# Mutations in an antibody Fv designed against GlpE

The target is the thiosulfate sulfurtransferase GlpE from Jeotgalicoccus.

Target sequence: MEVNINEVKNLLKEENVEILDVREPQELVDDGYIEGTHHIPMSEFDVETVPLDKSKKYYVMCLAGGRSARVVEYMEKCGFDATNLEGGIKAYTGEKLYK

Starting Fv, with heavy (HC) and light (LC) chains each numbered sequentially: VH: EVQLQQSGAELVKPGASVKLSCTASGFNFEIHNIHWVKQRPEQGLEWIGRILYFLGTAKYDPKFQGKATITADTSSNTAYLQLSSLTSEDTAVYYCARFKNEAYWGQGTTLTVSS VL: DIVLTQSQKFMSTSVGDRVSVTCKASQNIGNYLAWYQQKPGQSPKALIYSGKNRNSGVPDRFTGSGSGTDFTLTISNVQSEDLAEYFCQQLYSTPYTFGGGTKLEIK

Computed backbone of the complex, before any changes:
Amino acid sequence: MEVNINEVKNLLKEENVEILDVREPQELVDDGYIEGTHHIPMSEFDVETVPLDKSKKYYVMCLAGGRSARVVEYMEKCGFDATNLEGGIKAYTGEKLYK
Amino acid sequence: EVQLQQSGAELVKPGASVKLSCTASGFNFEIHNIHWVKQRPEQGLEWIGRILYFLGTAKYDPKFQGKATITADTSSNTAYLQLSSLTSEDTAVYYCARFKNEAYWGQGTTLTVSS
Amino acid sequence: DIVLTQSQKFMSTSVGDRVSVTCKASQNIGNYLAWYQQKPGQSPKALIYSGKNRNSGVPDRFTGSGSGTDFTLTISNVQSEDLAEYFCQQLYSTPYTFGGGTKLEIK
């Protein structure tokens, strides 16, 4: 299941929700990032060491939605509640922060 | 039962390459990290890297970048460690392992690099 | 890199004694620490995960404790088969480094 990236502002207001940005660090520098999201690069994404909580609802984003869709599949196979943010930062129309 | 079965001992010449294998059973190979560890008697245990097949990602200790390449084949549930440009420093026992919660180790593969 | 220091490289004890093997991390690693036993000629055997959780089949005389930077593996009522080298490993961040090991000898 996918949700449009532009719902992220509303999602950030929900209790027990976390937004994961799985882009590599340089991409946040180059393309900006969304305030309130947690950055966990896909290259380092590993449910063994990343402190994820099975009671939370996760939404996952990347540049355009491809990498994050794969991470969502991985998370679901590991027993987490995860949903892809379709379109990624590329389709995001809200305000971004830059490092 | 979780098992990691490693390939047999290798005797190779300096400058060559070698590819060691680790075949997994008893768990979902696709979503678990397979780690590689080097052991030398005087230098102890060194983490080389790991592969997560499902995401197609491998991560290495910087000391082993360029030396080690970790790959996997889900059709045979096998992870591989390729070591290139072998020197005497690469003579060691190499283990594969799964570290999630209760760790499981393979039996180890002895690599001897001898001129 | 996170350095794990096992300050005692050798320890000598007797059957029935209580010994403690220490592992100090160079930074806070939460509870992301494992303990392994390696007997001569064998691969490592897992004893403890997440700082204090005993692996299946490990005798209850093996106890992990500590968090943050200071961790201890305690072996109560030491047995002759506990002759081995003991290693800690951190699984907090890559590279997943190991301690230098502690060799336990039984008198």

All structures and outcomes here are computed predictions rather than measurements, and real binding may differ.

1. HC Ile31, in CDR-H1, rests against target Tyr74, Lys77 and Cys78. What does HC Ile31Thr do? Result: The mutant ranks worse, and the starting design remains the incumbent. Threonine keeps the same partners, and the HC Asn33 backbone gains a hydrogen bond to target Glu48, but a smaller, more polar side chain probably covers this helical patch less well.

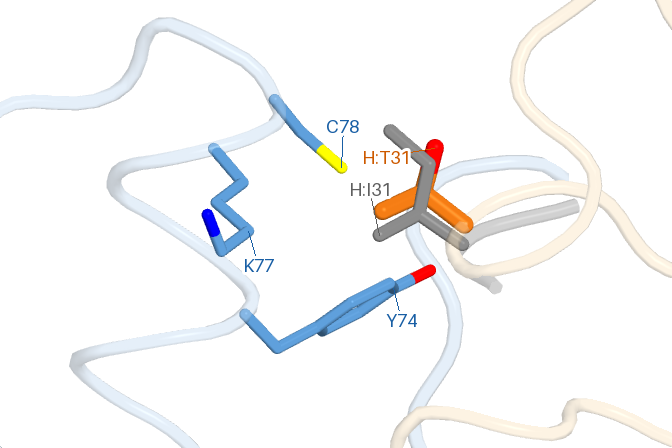
HC Ile31Thr beside target Tyr74, Lys77 and Cys78, with the old side chain gray, the new one orange and target residues blue. Each close-up shows one of several predicted models, with close polar atoms joined by dashes; the discussion ignores those that don't recur across predictions.

2. HC Arg50 hydrogen-bonds to the backbone of target Ser43, and HC Leu52 lies against target Tyr74. LC Leu91 grazes target Thr49, which LC Tyr96 holds through packing and a hydrogen bond. How do HC Arg50Gln, HC Leu52Ile, LC Leu91Trp and LC Tyr96His fare together? Result: Computed binding goes down sharply, and the incumbent stays. No reliable binding arrangement emerges, and the loss cannot be assigned to any one mutation.

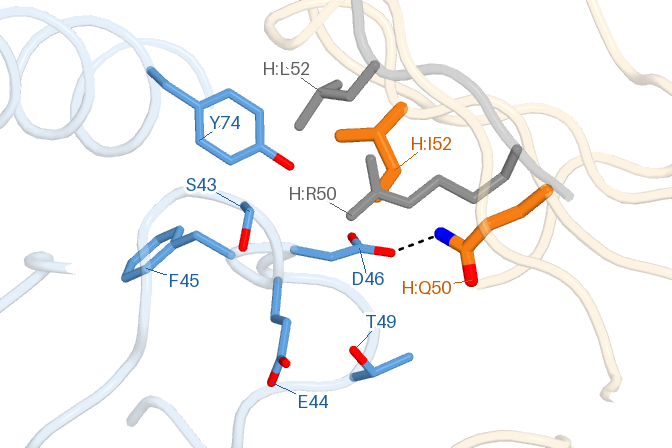
HC Arg50Gln and Leu52Ile, with target residues including Ser43, Asp46 and Tyr74.

3. What happens when HC Ile31Trp replaces the isoleucine lying against target Tyr74, Lys77 and Cys78? Result: This is a far poorer predicted binder, so isoleucine stays. The Fv can no longer be placed with confidence, perhaps because the rigid indole is too large to fit against the helix.

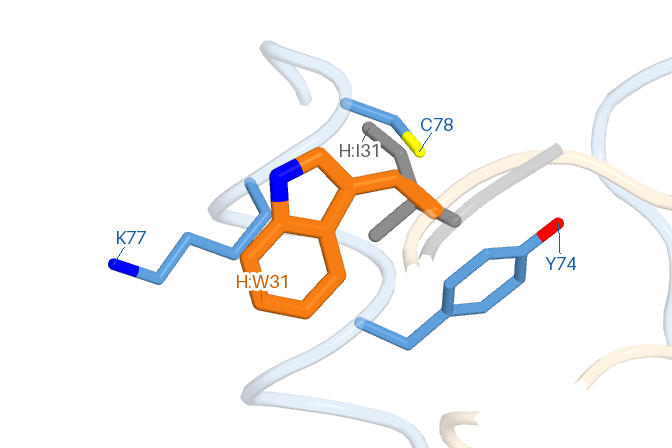
HC Ile31Trp with target Tyr74, Lys77 and Cys78.

4. HC Asn28, in CDR-H1, makes no consistent contact with the target. What is the effect of HC Asn28Ser? Result: The mutation is expected to reduce affinity and is dropped. Serine makes no lasting contact either, so the contacts do not explain the decline.

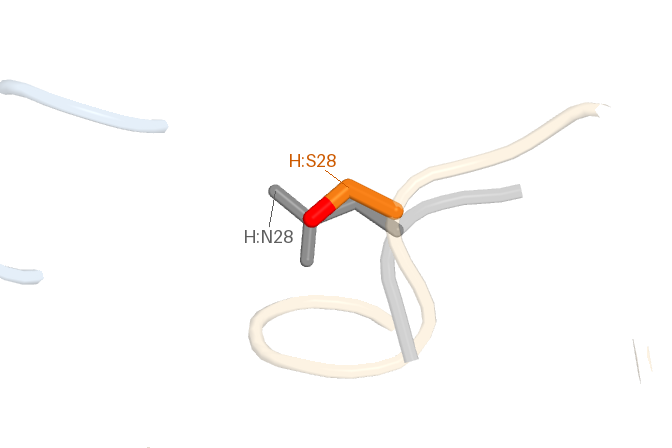
HC Asn28Ser, with no target residue near enough to draw.

5. HC His35 only brushes target Glu48. How does the positive charge of HC His35Lys affect the design? Result: It ranks worse, leaving the incumbent in place. Lysine forms salt bridges with target Asp46 and Glu48, and the Fv shifts. Other polar contacts appear, but HC Ile31 leaves target Tyr74 and HC Asn33 loses target Glu48. The rearrangement seems to cost more than the charge pairs supply.

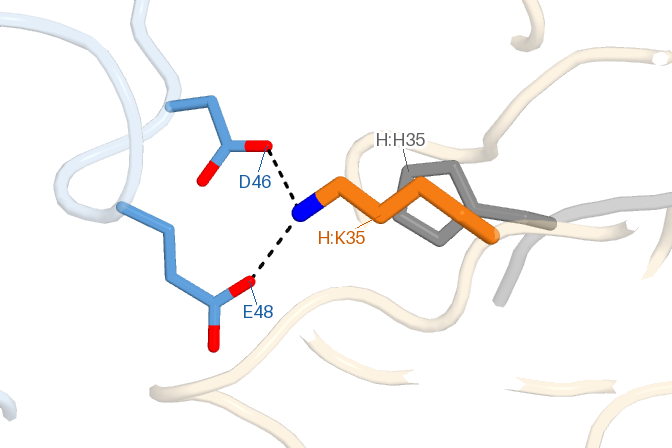
HC His35Lys with target Asp46 and Glu48.

6. HC Asn33, in CDR-H1, touches target Glu48 and hydrogen-bonds to it. What follows from HC Asn33Ser? Result: Computed binding goes up, and this mutant becomes the incumbent. Serine hydrogen-bonds to target Asp46, while neighboring HC His32 picks up a hydrogen bond to target Glu48. The shorter side chain may let CDR-H1 settle more comfortably against this acidic loop.

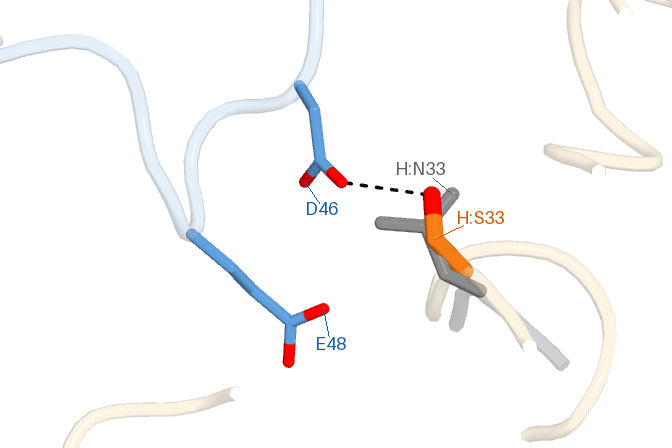
HC Asn33Ser with target Asp46 and Glu48.

7. HC Leu55, in CDR-H2, nestles among target Met42, Phe45, Arg70, Val71 and Tyr74. How does HC Leu55Glu compare? Result: The mutant ranks far worse and is discarded. Its position on the target is uncertain. Burying a carboxylate among mostly nonpolar groups is probably costly, even with an arginine nearby.

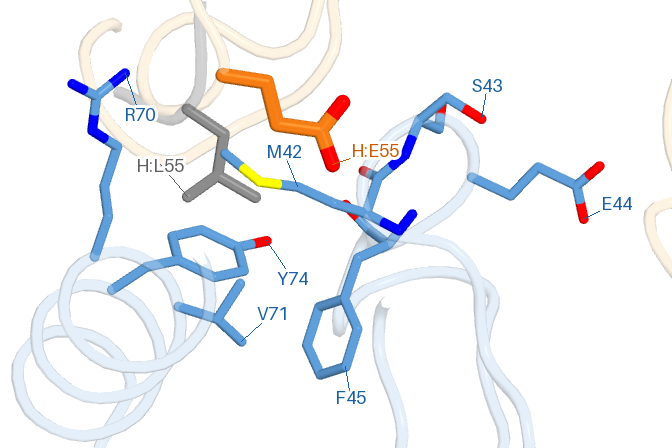
HC Leu55Glu laid onto the earlier design's pose, with target residues including Met42, Phe45, Arg70, Val71 and Tyr74.

8. HC Phe54, also in CDR-H2, lies along target Glu73, Tyr74 and Lys77. What does HC Phe54Leu change? Result: It is expected to reduce affinity greatly, so phenylalanine stays. Leucine reaches target Glu73 and Tyr74 but not Lys77, which now pairs with HC Glu30, and LC Tyr96 loses its hydrogen bond to target Thr49. The helix appears to need the broad face of a ring, beyond mere hydrophobicity.

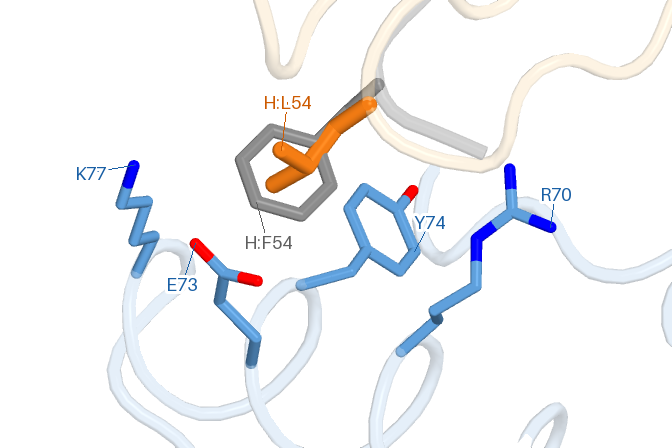
HC Phe54Leu with target Arg70, Glu73, Tyr74 and Lys77.

9. LC Tyr32, in CDR-L1, makes only glancing contact with target Thr49 and Pro51. Where does LC Tyr32Arg rank? Result: It ranks better and joins HC Asn33Ser in the incumbent. Arginine lies against target Thr49 and hydrogen-bonds to its backbone, although HC Lys59 stops packing against target Glu44. The long, flexible hydrogen-bond donor probably firms up a marginal contact, and its charge may suit the acidic loop.

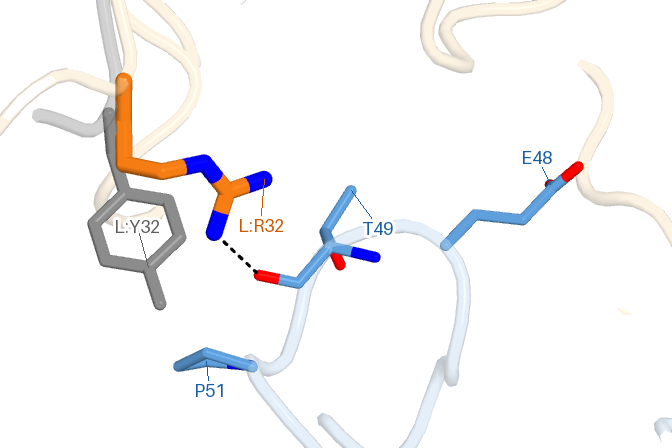
LC Tyr32Arg with target Glu48, Thr49 and Pro51.

10. HC Ile31 and Phe54 cover the target helix around Tyr74 and Lys77, HC Lys100 touches target Glu48, and LC Arg32 holds target Thr49. What comes of combining HC Ile31Pro, HC Phe54Ser, HC Lys100Arg and LC Arg32Leu? Result: A far poorer predicted binder emerges, and nothing is carried forward. The modelled complex is unreliable. Losing the phenyl ring and the LC arginine's hydrogen bond are plausible causes, but neither is isolated here.

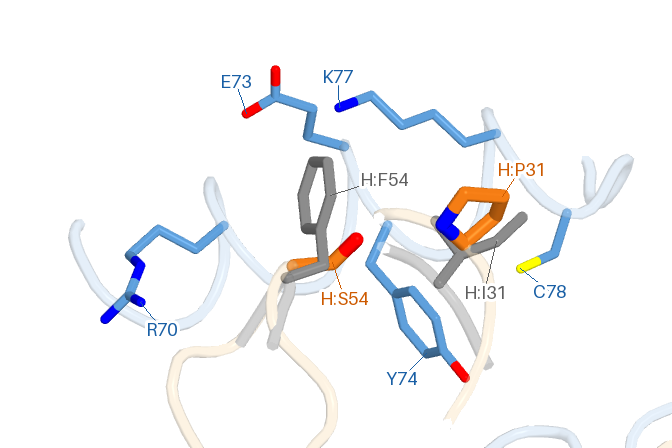
HC Phe54Ser and Ile31Pro with target Arg70, Glu73, Tyr74, Lys77 and Cys78.

11. In the incumbent, HC Leu52 touches both Asp46 in the target's loop and Tyr74 in its helix. How does HC Leu52Met fare? Result: Computed binding goes down steeply, and leucine is retained. Methionine keeps target Tyr74 but loses Asp46, suggesting that branched leucine fills the space between loop and helix better than a flexible, unbranched chain.

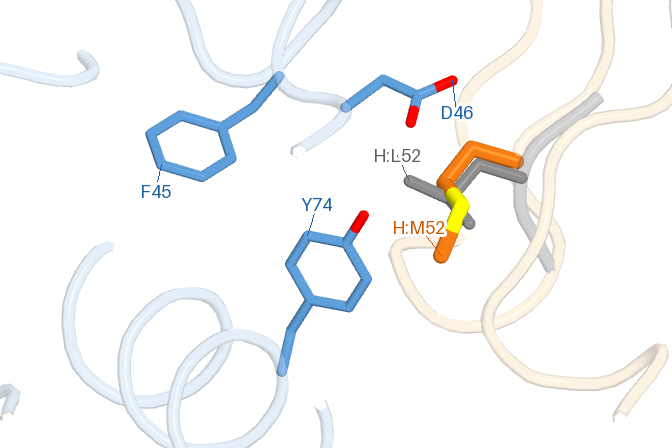
HC Leu52Met with target Phe45, Asp46 and Tyr74.

12. Target Glu48 takes a hydrogen bond from HC His32 and a salt bridge from HC Arg98, while HC Phe54 and Leu55 pack around target Arg70 and Tyr74. What do HC His32Phe, Phe54Ser, Leu55Ile and Arg98Lys do together? Result: The mutant ranks far worse, and the incumbent stands. No trustworthy contacts can be read from its structure. Removing the ring of HC Phe54 is again a suspect, though any of the mutations could contribute.

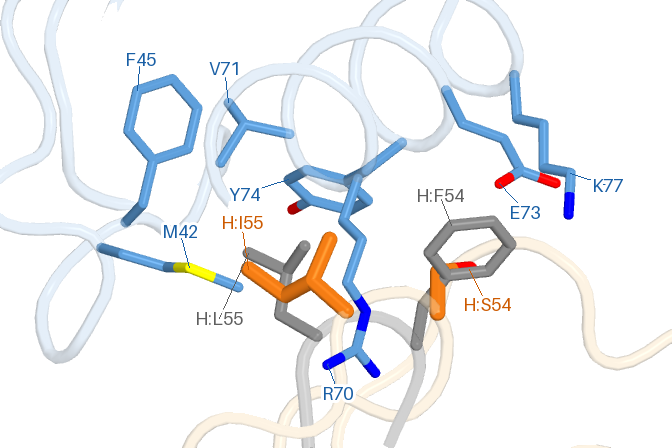
HC Leu55Ile and Phe54Ser, with target residues including Met42, Phe45, Arg70 and Tyr74.

13. HC Arg50 bonds to the backbone of target Ser43, HC Leu55 fills the nonpolar patch around target Phe45, HC Thr57 touches target Met42 and Ser43, and LC Arg32 holds target Thr49. What is the outcome of HC Arg50Leu, HC Leu55Arg, HC Thr57Ala and LC Arg32His? Result: The set is expected to reduce affinity greatly and is rejected. The Fv shifts, with HC Arg55 hydrogen-bonding to the backbones of target Ser43 and Phe45 and the other mutated residues making no stable contact. HC Phe54 slides from target Glu73 and Lys77 onto Met42 and Phe45. This would fit a patch that resists buried charge, but the mutations' effects cannot be separated.

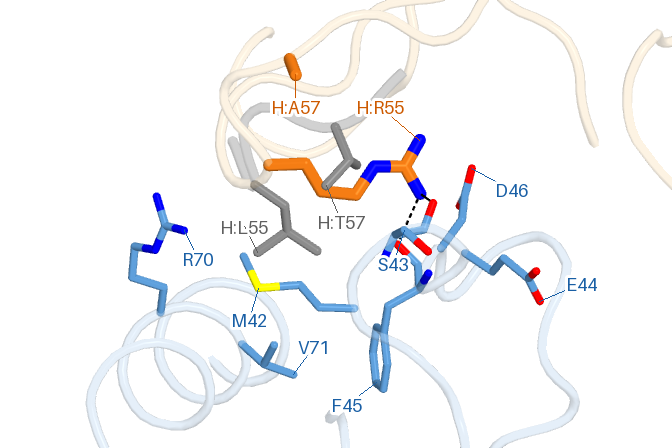
HC Leu55Arg and Thr57Ala, with target residues including Met42, Ser43 and Phe45.

14. HC Ile31 meets target Tyr74, Lys77 and Cys78. In CDR-H3, HC Arg98 forms a salt bridge with target Glu48, which HC Lys100 touches and HC Phe99 grazes. How do HC Ile31Phe, Arg98Trp, Phe99Met and Lys100Asn perform? Result: Computed binding is about unchanged, so the incumbent stays. HC Phe31 keeps only target Lys77, while HC Trp98 packs against target Glu48 and hydrogen-bonds to it. HC Met99 and Asn100 merely skim the loop, and HC Lys59 regains its packing with target Glu44. Gains and losses may cancel.

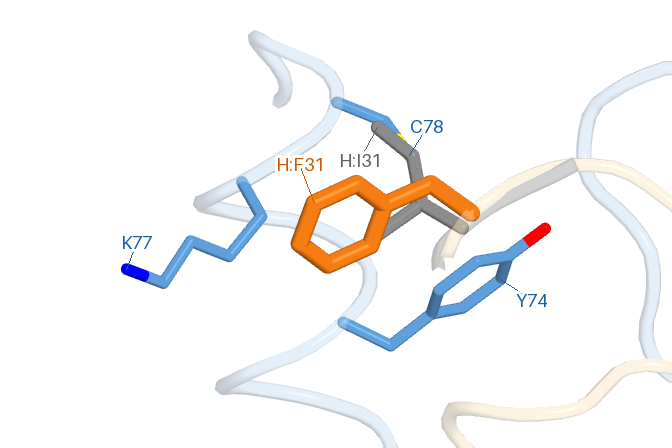
HC Ile31Phe with target Tyr74, Lys77 and Cys78.

15. HC Phe99 skims target Glu48 and Thr49, and HC Lys100 leans on target Glu48. In CDR-L3, LC Thr94 brushes target Glu44, and LC Tyr96 touches and hydrogen-bonds to target Thr49. What happens with HC Phe99Met, HC Lys100Arg, LC Thr94Tyr and LC Tyr96Trp? Result: The mutant is a better predicted binder and becomes the incumbent. HC Arg100 lies against target Val47 and forms a salt bridge with target Glu48, which HC Met99 hardly touches. LC Tyr94 hydrogen-bonds to target Asp46 and reaches Thr49, while LC Trp96 covers target Glu48 and Thr49. HC Ser33 switches its hydrogen bond from target Asp46 to Glu48, replacing that of HC His32, and HC Arg50 now meets target Asp46. Fuller coverage of the acidic loop probably explains the gain, though no single mutation can be credited.

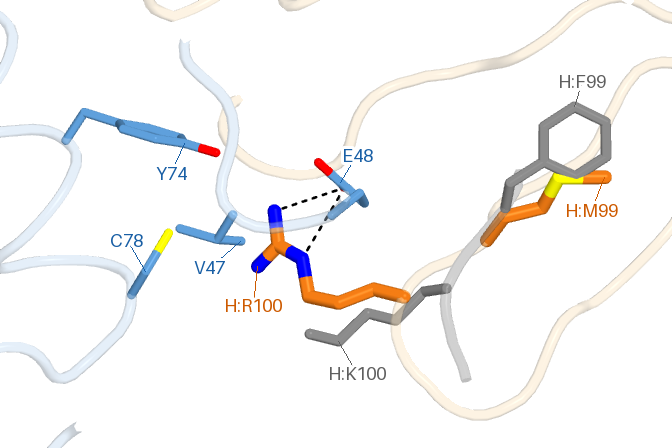
HC Lys100Arg and Phe99Met with target Val47, Glu48, Tyr74 and Cys78.

16. HC Leu52 still sits between target Asp46 and Tyr74. What does HC Leu52Arg do? Result: It ranks far worse and is not kept. The prediction settles on no dependable complex. Although arginine could in principle pair with the aspartate, it is probably too long and polar for a space where even methionine fares badly.

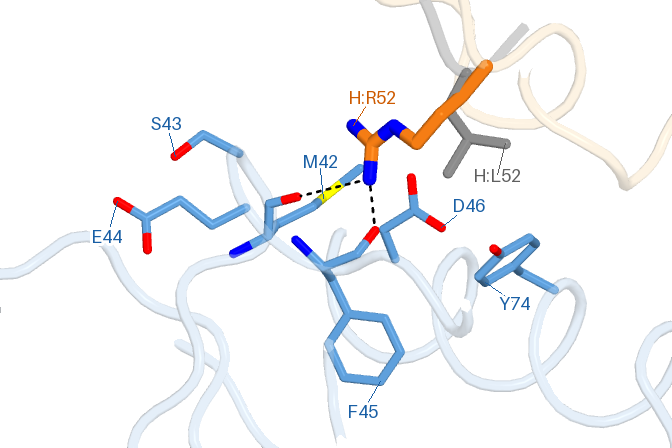
HC Leu52Arg, with target residues including Phe45, Asp46 and Tyr74.

The best design overall is mutant 15, which ranks far better than the start and has a confidently predicted interface. It carries HC Asn33Ser, Phe99Met and Lys100Arg, with LC Tyr32Arg, Thr94Tyr and Tyr96Trp.

Final Fv: VH: EVQLQQSGAELVKPGASVKLSCTASGFNFEIHSIHWVKQRPEQGLEWIGRILYFLGTAKYDPKFQGKATITADTSSNTAYLQLSSLTSEDTAVYYCARMRNEAYWGQGTTLTVSS VL: DIVLTQSQKFMSTSVGDRVSVTCKASQNIGNRLAWYQQKPGQSPKALIYSGKNRNSGVPDRFTGSGSGTDFTLTISNVQSEDLAEYFCQQLYSYPWTFGGGTKLEIK

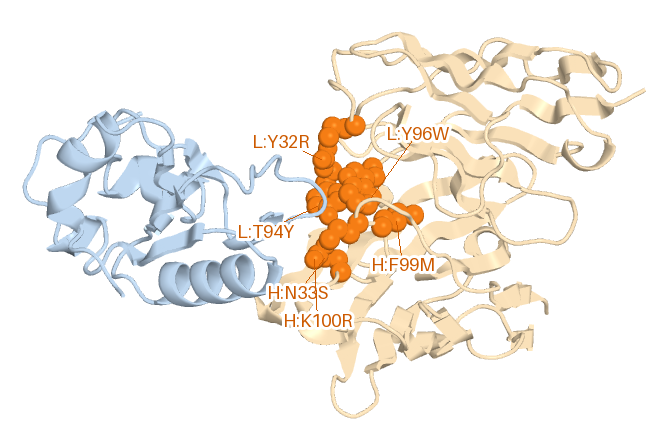
The whole final complex, with the target pale blue, the binder pale orange and side chains that differ from the start as orange spheres.

Against the target's Tyr74 helix and the adjoining Met42 and Phe45, the predictions favor closely fitted nonpolar side chains: isoleucine at HC 31, leucine at HC 52 and 55, and phenylalanine at HC 54. Along the target's acidic loop, from Asp46 to Thr49, they favor hydrogen-bond donors and well-placed positive charge. HC Ser33 and LC Arg32 each help individually, while HC Arg100 and the aromatic LC Tyr94 and Trp96 are supported only as part of a group. HC Arg50 and Lys59 complete the modelled interface with salt bridges to target Asp46 and Glu44, respectively.

The predictions argue against charge at HC 52 or 55, methionine at HC 52, loss of the ring at HC 54, and threonine or tryptophan at HC 31. As HC His35Lys suggests, even new salt bridges to the loop are best avoided if they disturb the packing on the helix.